Changing a nanobody against a clam perlucin-like protein

The target is a perlucin-like protein from Veneridae, or possibly one domain of it: MMKILLILSFLLQAAGSACPGGWKQNGQSCYLFSHDKEDWPGAYTMCTVMNAHLVEIDDIDENKFLVSNAQSEIIARETFWMGLSDTMEEGVWTWMTSRQPSTQYTNWAPDQPSIVNSFNQYGRKQENCANFHGTQGFWSDALCSLPDYYICEKRAQSAPIVG

The starting nanobody, numbered sequentially along the chain rather than by an antibody scheme: QVQLVESGGGLVQAGGSLRLACIASGRTSGVTAMAWFRQAPGKEREFVAAIRLSSGKQYYGESVKGRFTISRDNAKNTVYLQMNRLKPEDTAVYFCAAVAFKGSSRHEFELTFFWGQGTQVTVSS

Computed backbone of the complex, before any changes:
């Protein structure tokens, strides 16, 4: 019983790349760094069309992985849209696919999100979308209408169970 | 709701070309992108190409980049897929899709896909 479970676990780990070409694997997820720019709704749409979603960063190890892979791209000094927004409720930053508030792990740059500097003349905050900085992995809020690169994430394909 | 009708599929020899059309009718408000997908027997549906309706920007799956071109005729509510240098592995049912935000506020960013019935493309060796 124990040896069979270890063999199955080893076979799943040895299944090779479970990500499509051009996607980078980290654990159970595949990531695509775009080489084109979209506004945030466009980035969200394009990730969805590719059977993915804008990246959701759950812990520091995932954040560090993204920094390393952004630096290996020719666009390492750029920013990338991520799946974090407070459009549903001002000041409550929510991962838009999992629908979870970002309360356990954050990596906002200093003085971010910039609540004080983002209100328009009608008292409404305009910077409701978050981007990821490829150089150091900090997050900032920005206008959802600005064009930016983006990172898509999807689940890695599982290897078949052999038994 | 939007309705999609594909046409232009058929049998073609390897190296040949086909042009697919997708005519959208009904409620097209809220549609943010039009896309082509394909599904070969025994395989998952694969992204082929998309066009952002607001900007006209075009996107391609890696396997078709450089060979396929997506385009749009706004006056006719029609999206085309020009397929050049076709290969036997391009054989599939090709589906047109309209991607729309649900009729709710843009604040929720929920997307809905509307699918055509598909058109068969067969590339003989």
């Amino acid at each position: 019983m124990m040896k069979i479970l270890l063999i199955l676990s080893f076979l799943l780990q040895a299944a090779g790349s479970a990500c499509p070409g051009g996607w980078k694997q980290n654990g159970q997820s595949c990531y695509l760094f775009s080489h084109d720019k979209e506004d945030w709704p466009g980035a969200y749409t394009m990730c969805t069309v590719m059977n993915a979603h804008l990246v959701e960063i759950d812990d520091i190890d995932e954040n560090k992985f993204l920094v390393s892979n952004a630096q290996s791209e020719i666009i390492a000094r750029e920013t990338f849209w991520m799946g974090l927004s407070d459009t549903m409720e001002e000041g409550v930053w929510t991962w838009m696919t999992s629908r979870q508030p970002s309360t356990q792990y954050t990596n906002w740059a200093p003085d971010q999100p910039s609540i004080v500097n983002s209100f328009n003349q009608y008292g409404r905050k305009q910077e409701n979308c978050a981007n990821f900085h490829g150089t150091q992995g900090f997050w900032s809020d920005a206008l959802c209408s600005l064009p930016d690169y983006y990172i898509c994430e999807k689940r890695a394909q599982s290897a078949p169970i052999v038994g | 709701q939007v309705q999609l009708v594909e046409s232009g599929g058929g049998l073609v020899q390897a190296g040949g070309s086909l042009r697919l059309a997708c005519i959208a009718s009904g409620r097209t408000s809220g549609v943010t992108a039009m896309a082509w997908f394909r599904q070969a027997p025994g395989k998952e549906r694969e992204f082929v190409a998309a066009i952002r309706l607001s900007s006209g920007k075009q996107y391609y799956g890696e396997s078709v980049k450089g060979r396929f071109t997506i385009s749009r005729d706004n006056a006719k509510n029609t999206v085309y897929l020009q397929m050049n240098r076709l290969k036997p592995e391009d054989t599939a049912v090709y589906f047109c899709a309209a991607v729309a935000f649900k009729g709710s506020s843009r604040h929720e960013f929920e997307l809905t896909f509307f699918w055509g019935q598909g058109t068969q493309v067969t590339v003989s060796s």

Every structure and outcome here comes from a model's prediction, not from measurement.

Our first trial is K57N+V99D. The binder's K57, in CDR2, hydrogen bonds to the backbone of target K37, while V99, in CDR3, just grazes target T45 and V49. The result is a large predicted loss. The model cannot place the binder with confidence, so we have no new contacts to read. A negative charge beside those uncharged helix residues could be costly, but we cannot separate the two changes. We keep the starting design as the current lead.

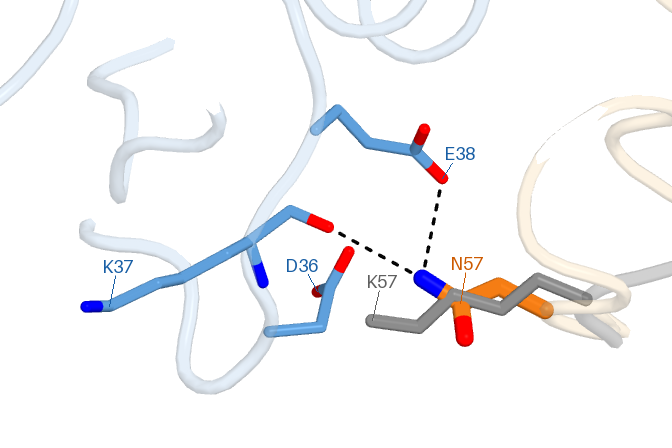
K57N near target D36, K37 and E38, with the old side chain in gray, the new one in orange and target residues in blue. Only one of the repeated predictions is pictured each time, with dashes for its possible hydrogen bonds; the text goes by what most predictions agree on, which may be fewer bonds.

Trial 2 is H107G, at a CDR3 histidine that only brushes target T87 and M88. By the model, this design is about as likely to bind as the current lead, which stays. The glycine hydrogen bonds to T87 through its backbone, and the histidine ring apparently contributed little.

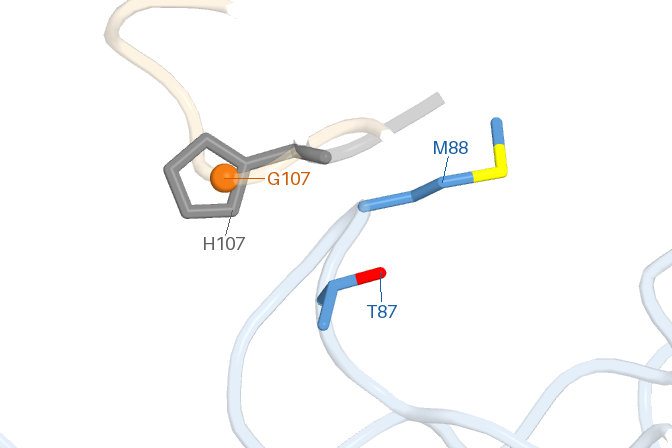
H107G beside target T87 and M88.

Next we take T32V+A50S. In CDR1, T32 rests against target T45, and in CDR2, A50 makes faint contact with target M46 and V49. The pair is far less likely to bind, by the model, and is dropped. No reliable pose emerges. Losing the threonine hydroxyl might matter, as might adding one beside two hydrophobic residues, but this trial cannot tell us which.

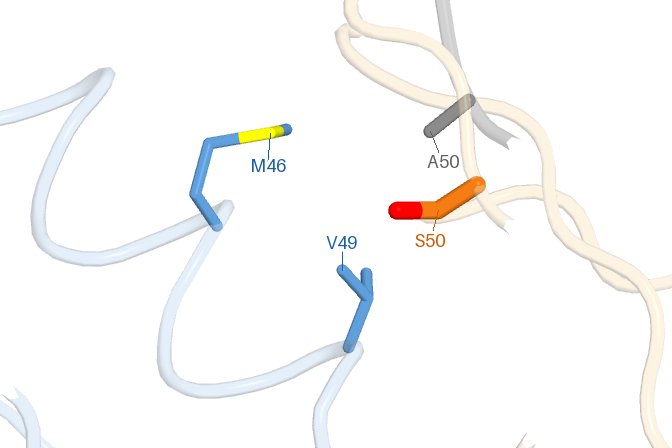
A50S beside target M46 and V49.

Trial 4 makes a single change, V99Y, to the valine at the edge of target T45 and V49. We get a large predicted loss and set it aside. Again the model settles on no convincing complex. My inference is that light contact need not mean spare room: a tyrosine may not fit between the binder and the target helix.

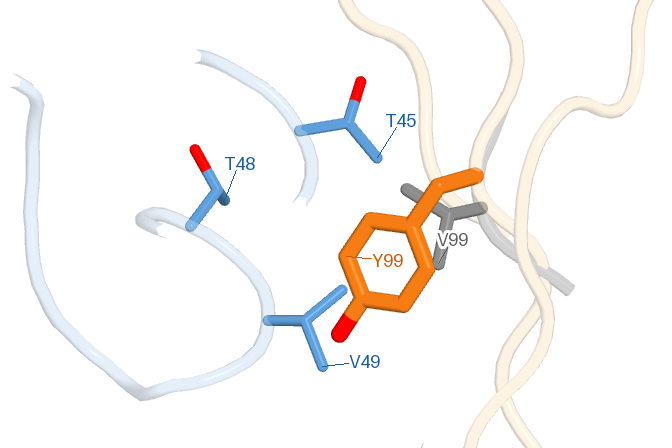
V99Y near target T45, T48 and V49.

Trial 5, F109L+L111N, alters two CDR3 residues. F109 lies against target W40, P41 and T87, and its backbone hydrogen bonds to target Y44. L111 covers target Y44, T45 and T48. The predicted loss is large, so the current lead is unchanged. Without a trustworthy pose we can only speculate, but asparagine seems a poor substitute for leucine on a surface suited to nonpolar packing. The change at 109 may share the cost.

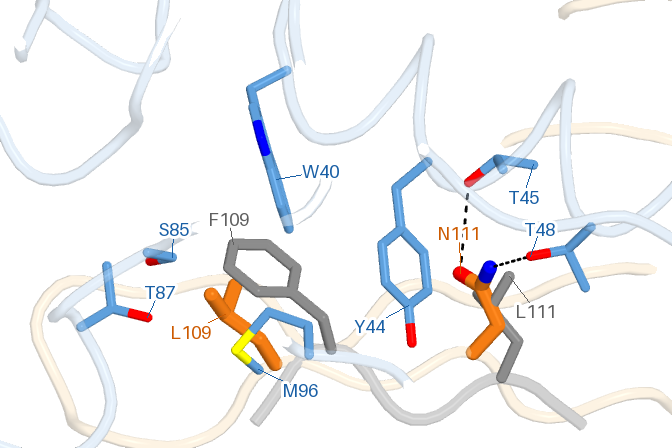
F109L+L111N near target W40, Y44, T45, T48, T87 and M96.

Now consider A50I+L111Y, which enlarges both the alanine near target M46 and V49 and the leucine on target Y44, T45 and T48. By the model, the design is much less likely to bind, and we leave it behind. I50 does press on M46, and Y111 meets target P41 and Y44, hydrogen bonding to the P41 backbone. But the binder shifts, position 111 leaves T45 and T48, and framework F47 loses target M50. Extra bulk at either site probably pushes the binder out of register with the helix.

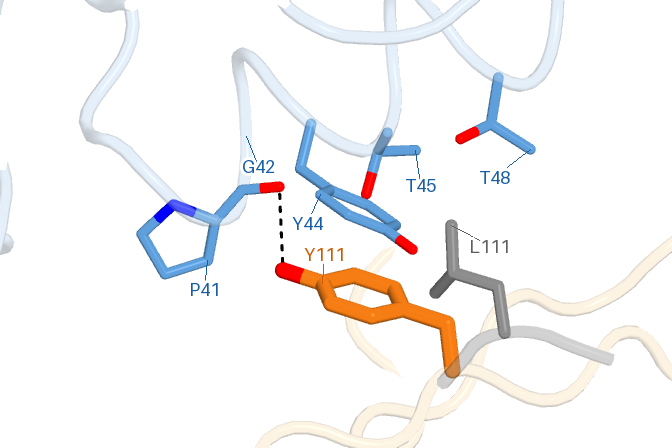
L111Y among target P41, G42, Y44, T45 and T48.

Trial 7 is F113Y, adding one hydroxyl to a CDR3 ring that sits on target T48 and V49. This brings a large predicted loss and is not kept. The tyrosine retains T48 but loses V49, and makes no hydrogen bond to the target in return. The likely lesson is that this patch prefers a wholly nonpolar ring.

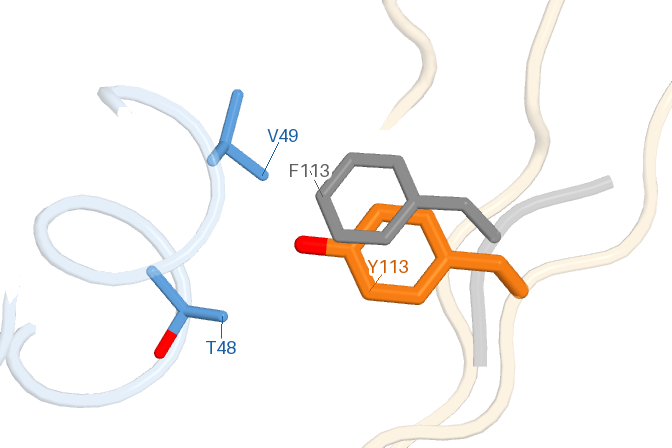
F113Y beside target T48 and V49.

In trial 8 we have H107G+F109P. Recall that H107 skims target T87 and M88, while F109 contacts target W40, P41 and T87 and bonds to Y44 through its backbone. The design is more likely to bind, by the model, and becomes the current lead. P109 nestles against target W40, Y44 and M96, G107 makes backbone hydrogen bonds with T87, and binder E108 gains a salt bridge to target R99. Since H107G alone was neutral, the proline probably makes the difference, by itself or with the glycine. Its ring suits aromatic neighbors and may hold the loop in a useful shape.

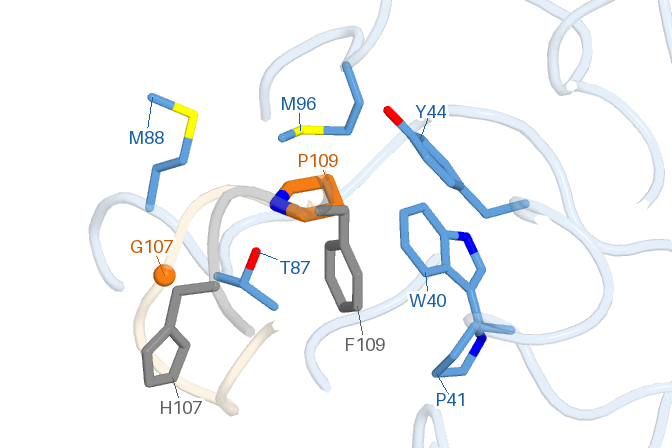
H107G+F109P near target W40, P41, Y44, T87, M88 and M96.

On that background, trial 9 tests Y59K+L111M. Y59, in CDR2, hydrogen bonds to target E38 and leans on target M46, and L111 still covers target Y44, T45 and T48. The outcome is a predicted loss, so neither change stays. Yet K59 forms a salt bridge with target D36, hydrogen bonds to target Y150 and touches M46 and M50, while M111 keeps all three of the leucine's partners. Binder A50 gains target V49 as V99 loses T45. These contacts do not explain the loss, though two flexible side chains may be costly to fix in place.

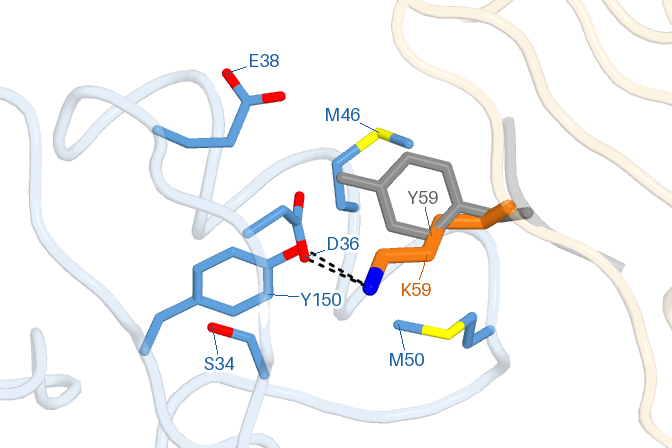
Y59K near target D36, E38, M46, M50 and Y150.

Trial 10 is L111V alone, shortening the side chain on target Y44, T45 and T48. Here we see a predicted gain, and this is now the current lead. Valine reaches the same three residues. Binder V99 trades target T45 for V49, and G107 gives up its bond to the backbone of target T87. The contacts offer no obvious cause, but a compact nonpolar residue may seat more easily on the helix. That would fit the losses in designs with asparagine, tyrosine or methionine here, although each carried a second change.

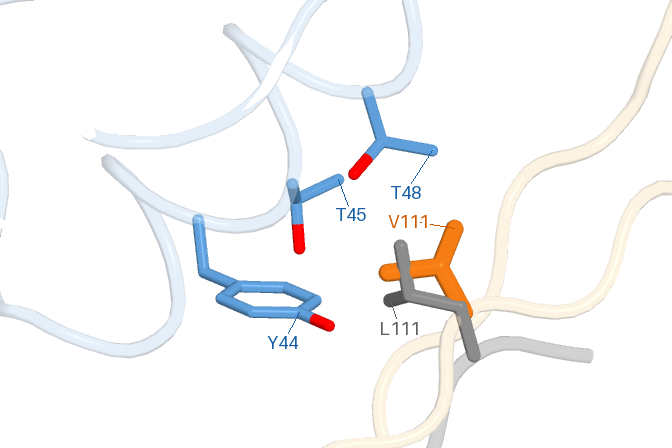
L111V against target Y44, T45 and T48.

Trial 11 combines Y59N+F101H. In the current lead, Y59 hydrogen bonds to target D36 and E38 and lies against D36 and M46. F101, in CDR3, rests on target P41 and Y44. The model makes this design far less likely to bind, and we discard it. There is no dependable pose to inspect. Both changes replace an aromatic side chain with a smaller, more polar one, so lost hydrophobic packing at either site is plausible.

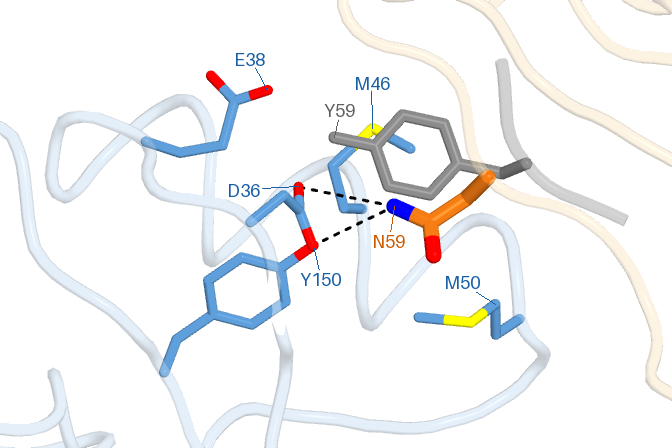
Y59N near target D36, E38, M46, M50 and Y150.

We turn to K57N+G103R for trial 12. K57 now lies against target D36, and G103, in CDR3, has no consistent contact with the target. The pair yields a predicted gain and takes over as the current lead. R103 reaches target T87 and forms a salt bridge with target E127. N57 stays on D36 and hydrogen bonds to target E38 and the K37 backbone, while binder Y59 exchanges D36 for target Y150. Either change could be responsible, since both add well-matched polar contacts. Asparagine is evidently tolerated at 57 here, which turns suspicion for trial 1 toward V99D.

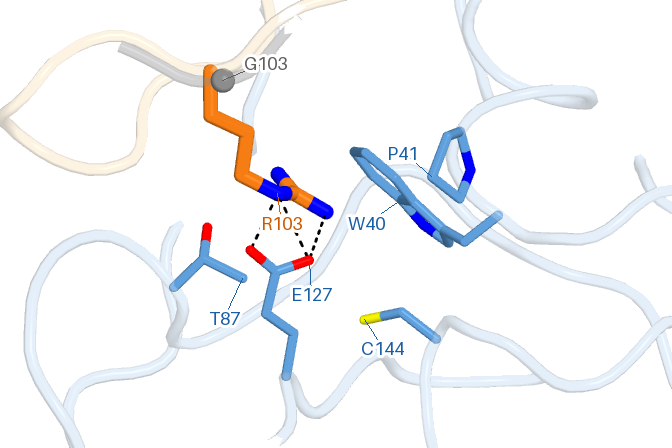
G103R near target W40, P41, T87, E127 and C144.

Trial 13 is R52N+G107N. R52, in CDR2, forms salt bridges with target E38 and D39 and touches target M46, and the G107 backbone bonds to target T87. The predicted chance of binding hardly moves, and we keep the current lead. N52 loses the salt bridges but hydrogen bonds to E38, and N107 bonds to the T87 backbone. Binder Y59 also settles against target Y150. Unless the changes cancel, neutral hydrogen bonding seems enough at 52.

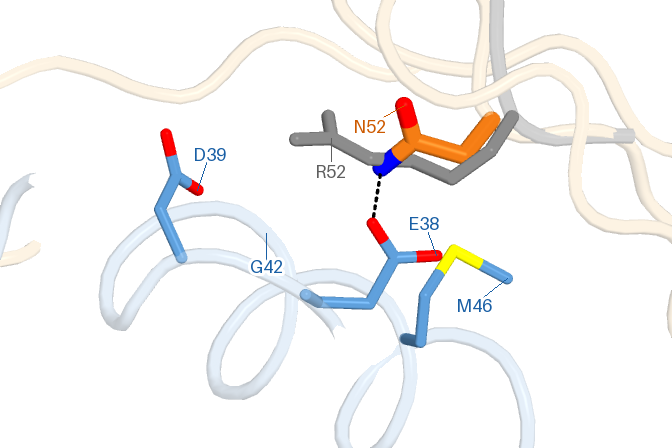
R52N near target E38, D39, G42 and M46.

For trial 14 the changes are V99S+P109K. V99 now sits against both target T45 and V49, and P109 against target W40, Y44 and M96. A large predicted loss follows, and the pair is rejected. S99 scarcely reaches the valine's partners. K109 keeps the proline's neighbors and adds target T87, a backbone bond to Y44 and a salt bridge to target E127, while binder R103 loses T87. Weaker packing at 99, a looser loop or competition between two positive charges could each outweigh those additions.

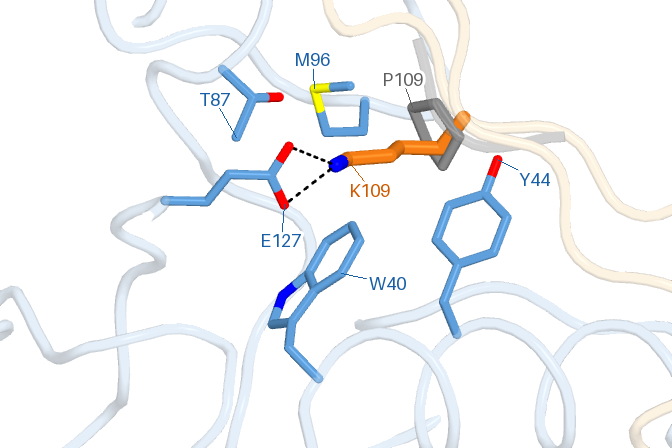
P109K near target W40, Y44, T87, M96 and E127.

Trial 15 takes us to CDR1 with G30N, at a glycine with no lasting target contact. By the model, the design is neither more nor less likely to bind, so the current lead stands. The asparagine finds no regular partner either, presumably because it lies outside the interface.

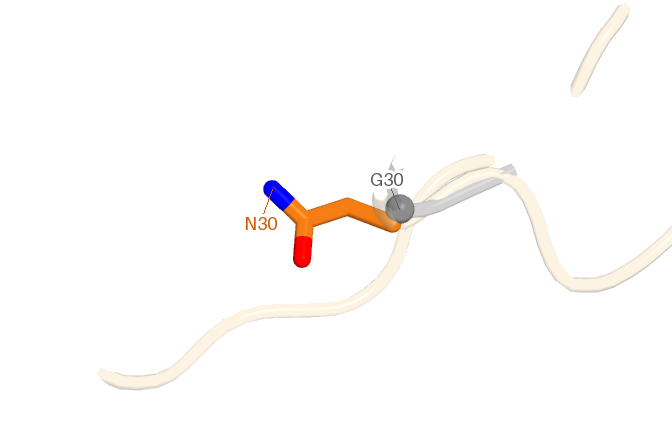
G30N, with no target residue close enough to be drawn.

Trial 16 is Y59V. The tyrosine currently hydrogen bonds to target E38 and Y150 and covers target M46 and M50. We see essentially no predicted change and do not adopt it. Valine gives up both hydrogen bonds but keeps both methionines. Elsewhere, binder A50 and R52 pick up target V49 and G42, respectively, and V111 loses target T45. Nonpolar contact therefore seems to be the main job at 59, consistent with the losses in the paired trials that put lysine or asparagine here.

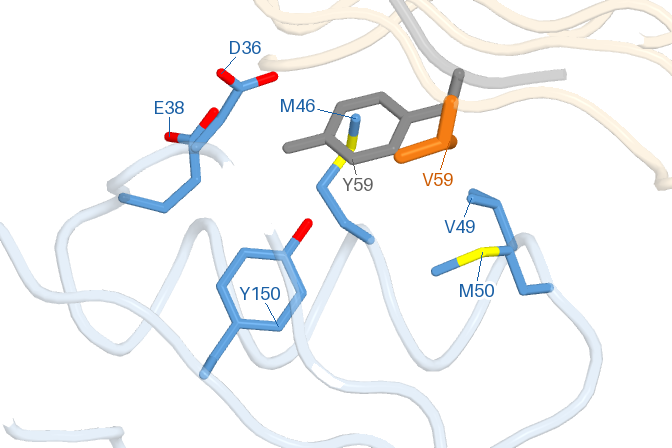
Y59V near target D36, E38, M46, V49, M50 and Y150.

The best design overall is the one from trial 12, carrying K57N+G103R+H107G+F109P+L111V. By the model, it is far more likely to bind than the starting nanobody, and its interface is predicted with confidence.

Here is its sequence: QVQLVESGGGLVQAGGSLRLACIASGRTSGVTAMAWFRQAPGKEREFVAAIRLSSGNQYYGESVKGRFTISRDNAKNTVYLQMNRLKPEDTAVYFCAAVAFKRSSRGEPEVTFFWGQGTQVTVSS

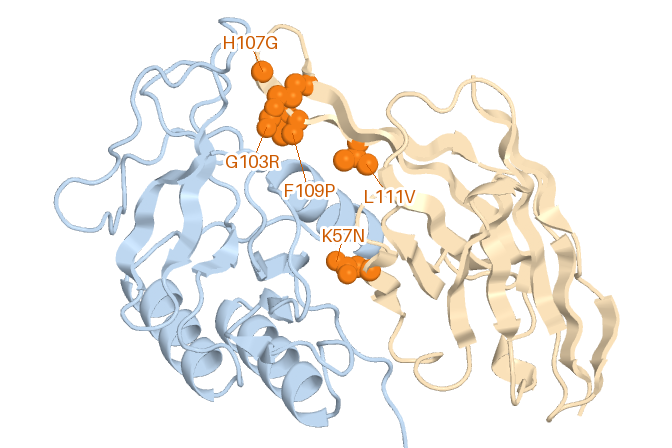
The whole final complex, with the target in pale blue, the binder in pale orange and side chains that differ from the start as orange spheres.

So what does this target want? The predictions favor close, nonpolar packing along its helical surface from W40 to M50. On the binder, that means compact valines at 99 and 111, phenylalanine at 113, and proline at 109 against target W40, Y44 and M96. F101 and framework F37 and F47 extend this surface, though none was tested alone. At 59, either tyrosine or valine can cover the target's methionines.

Around that core, the predictions favor polar partners for the target's charged loops: binder N57 and arginine or asparagine at 52 near target E38, binder R103 at target E127, and binder E108 at target R99. Positions 30 and 107 appear tolerant.

They disfavor a bulky ring at 99 and a hydroxyl on the ring at 113. On the weaker evidence of paired changes, they also argue against polar residues at 99 and 111, extra bulk at 50 or 111, and lysine at 59 or 109. A new salt bridge or hydrogen bond is no guarantee of a predicted gain, and the fit along the helix appears to come first.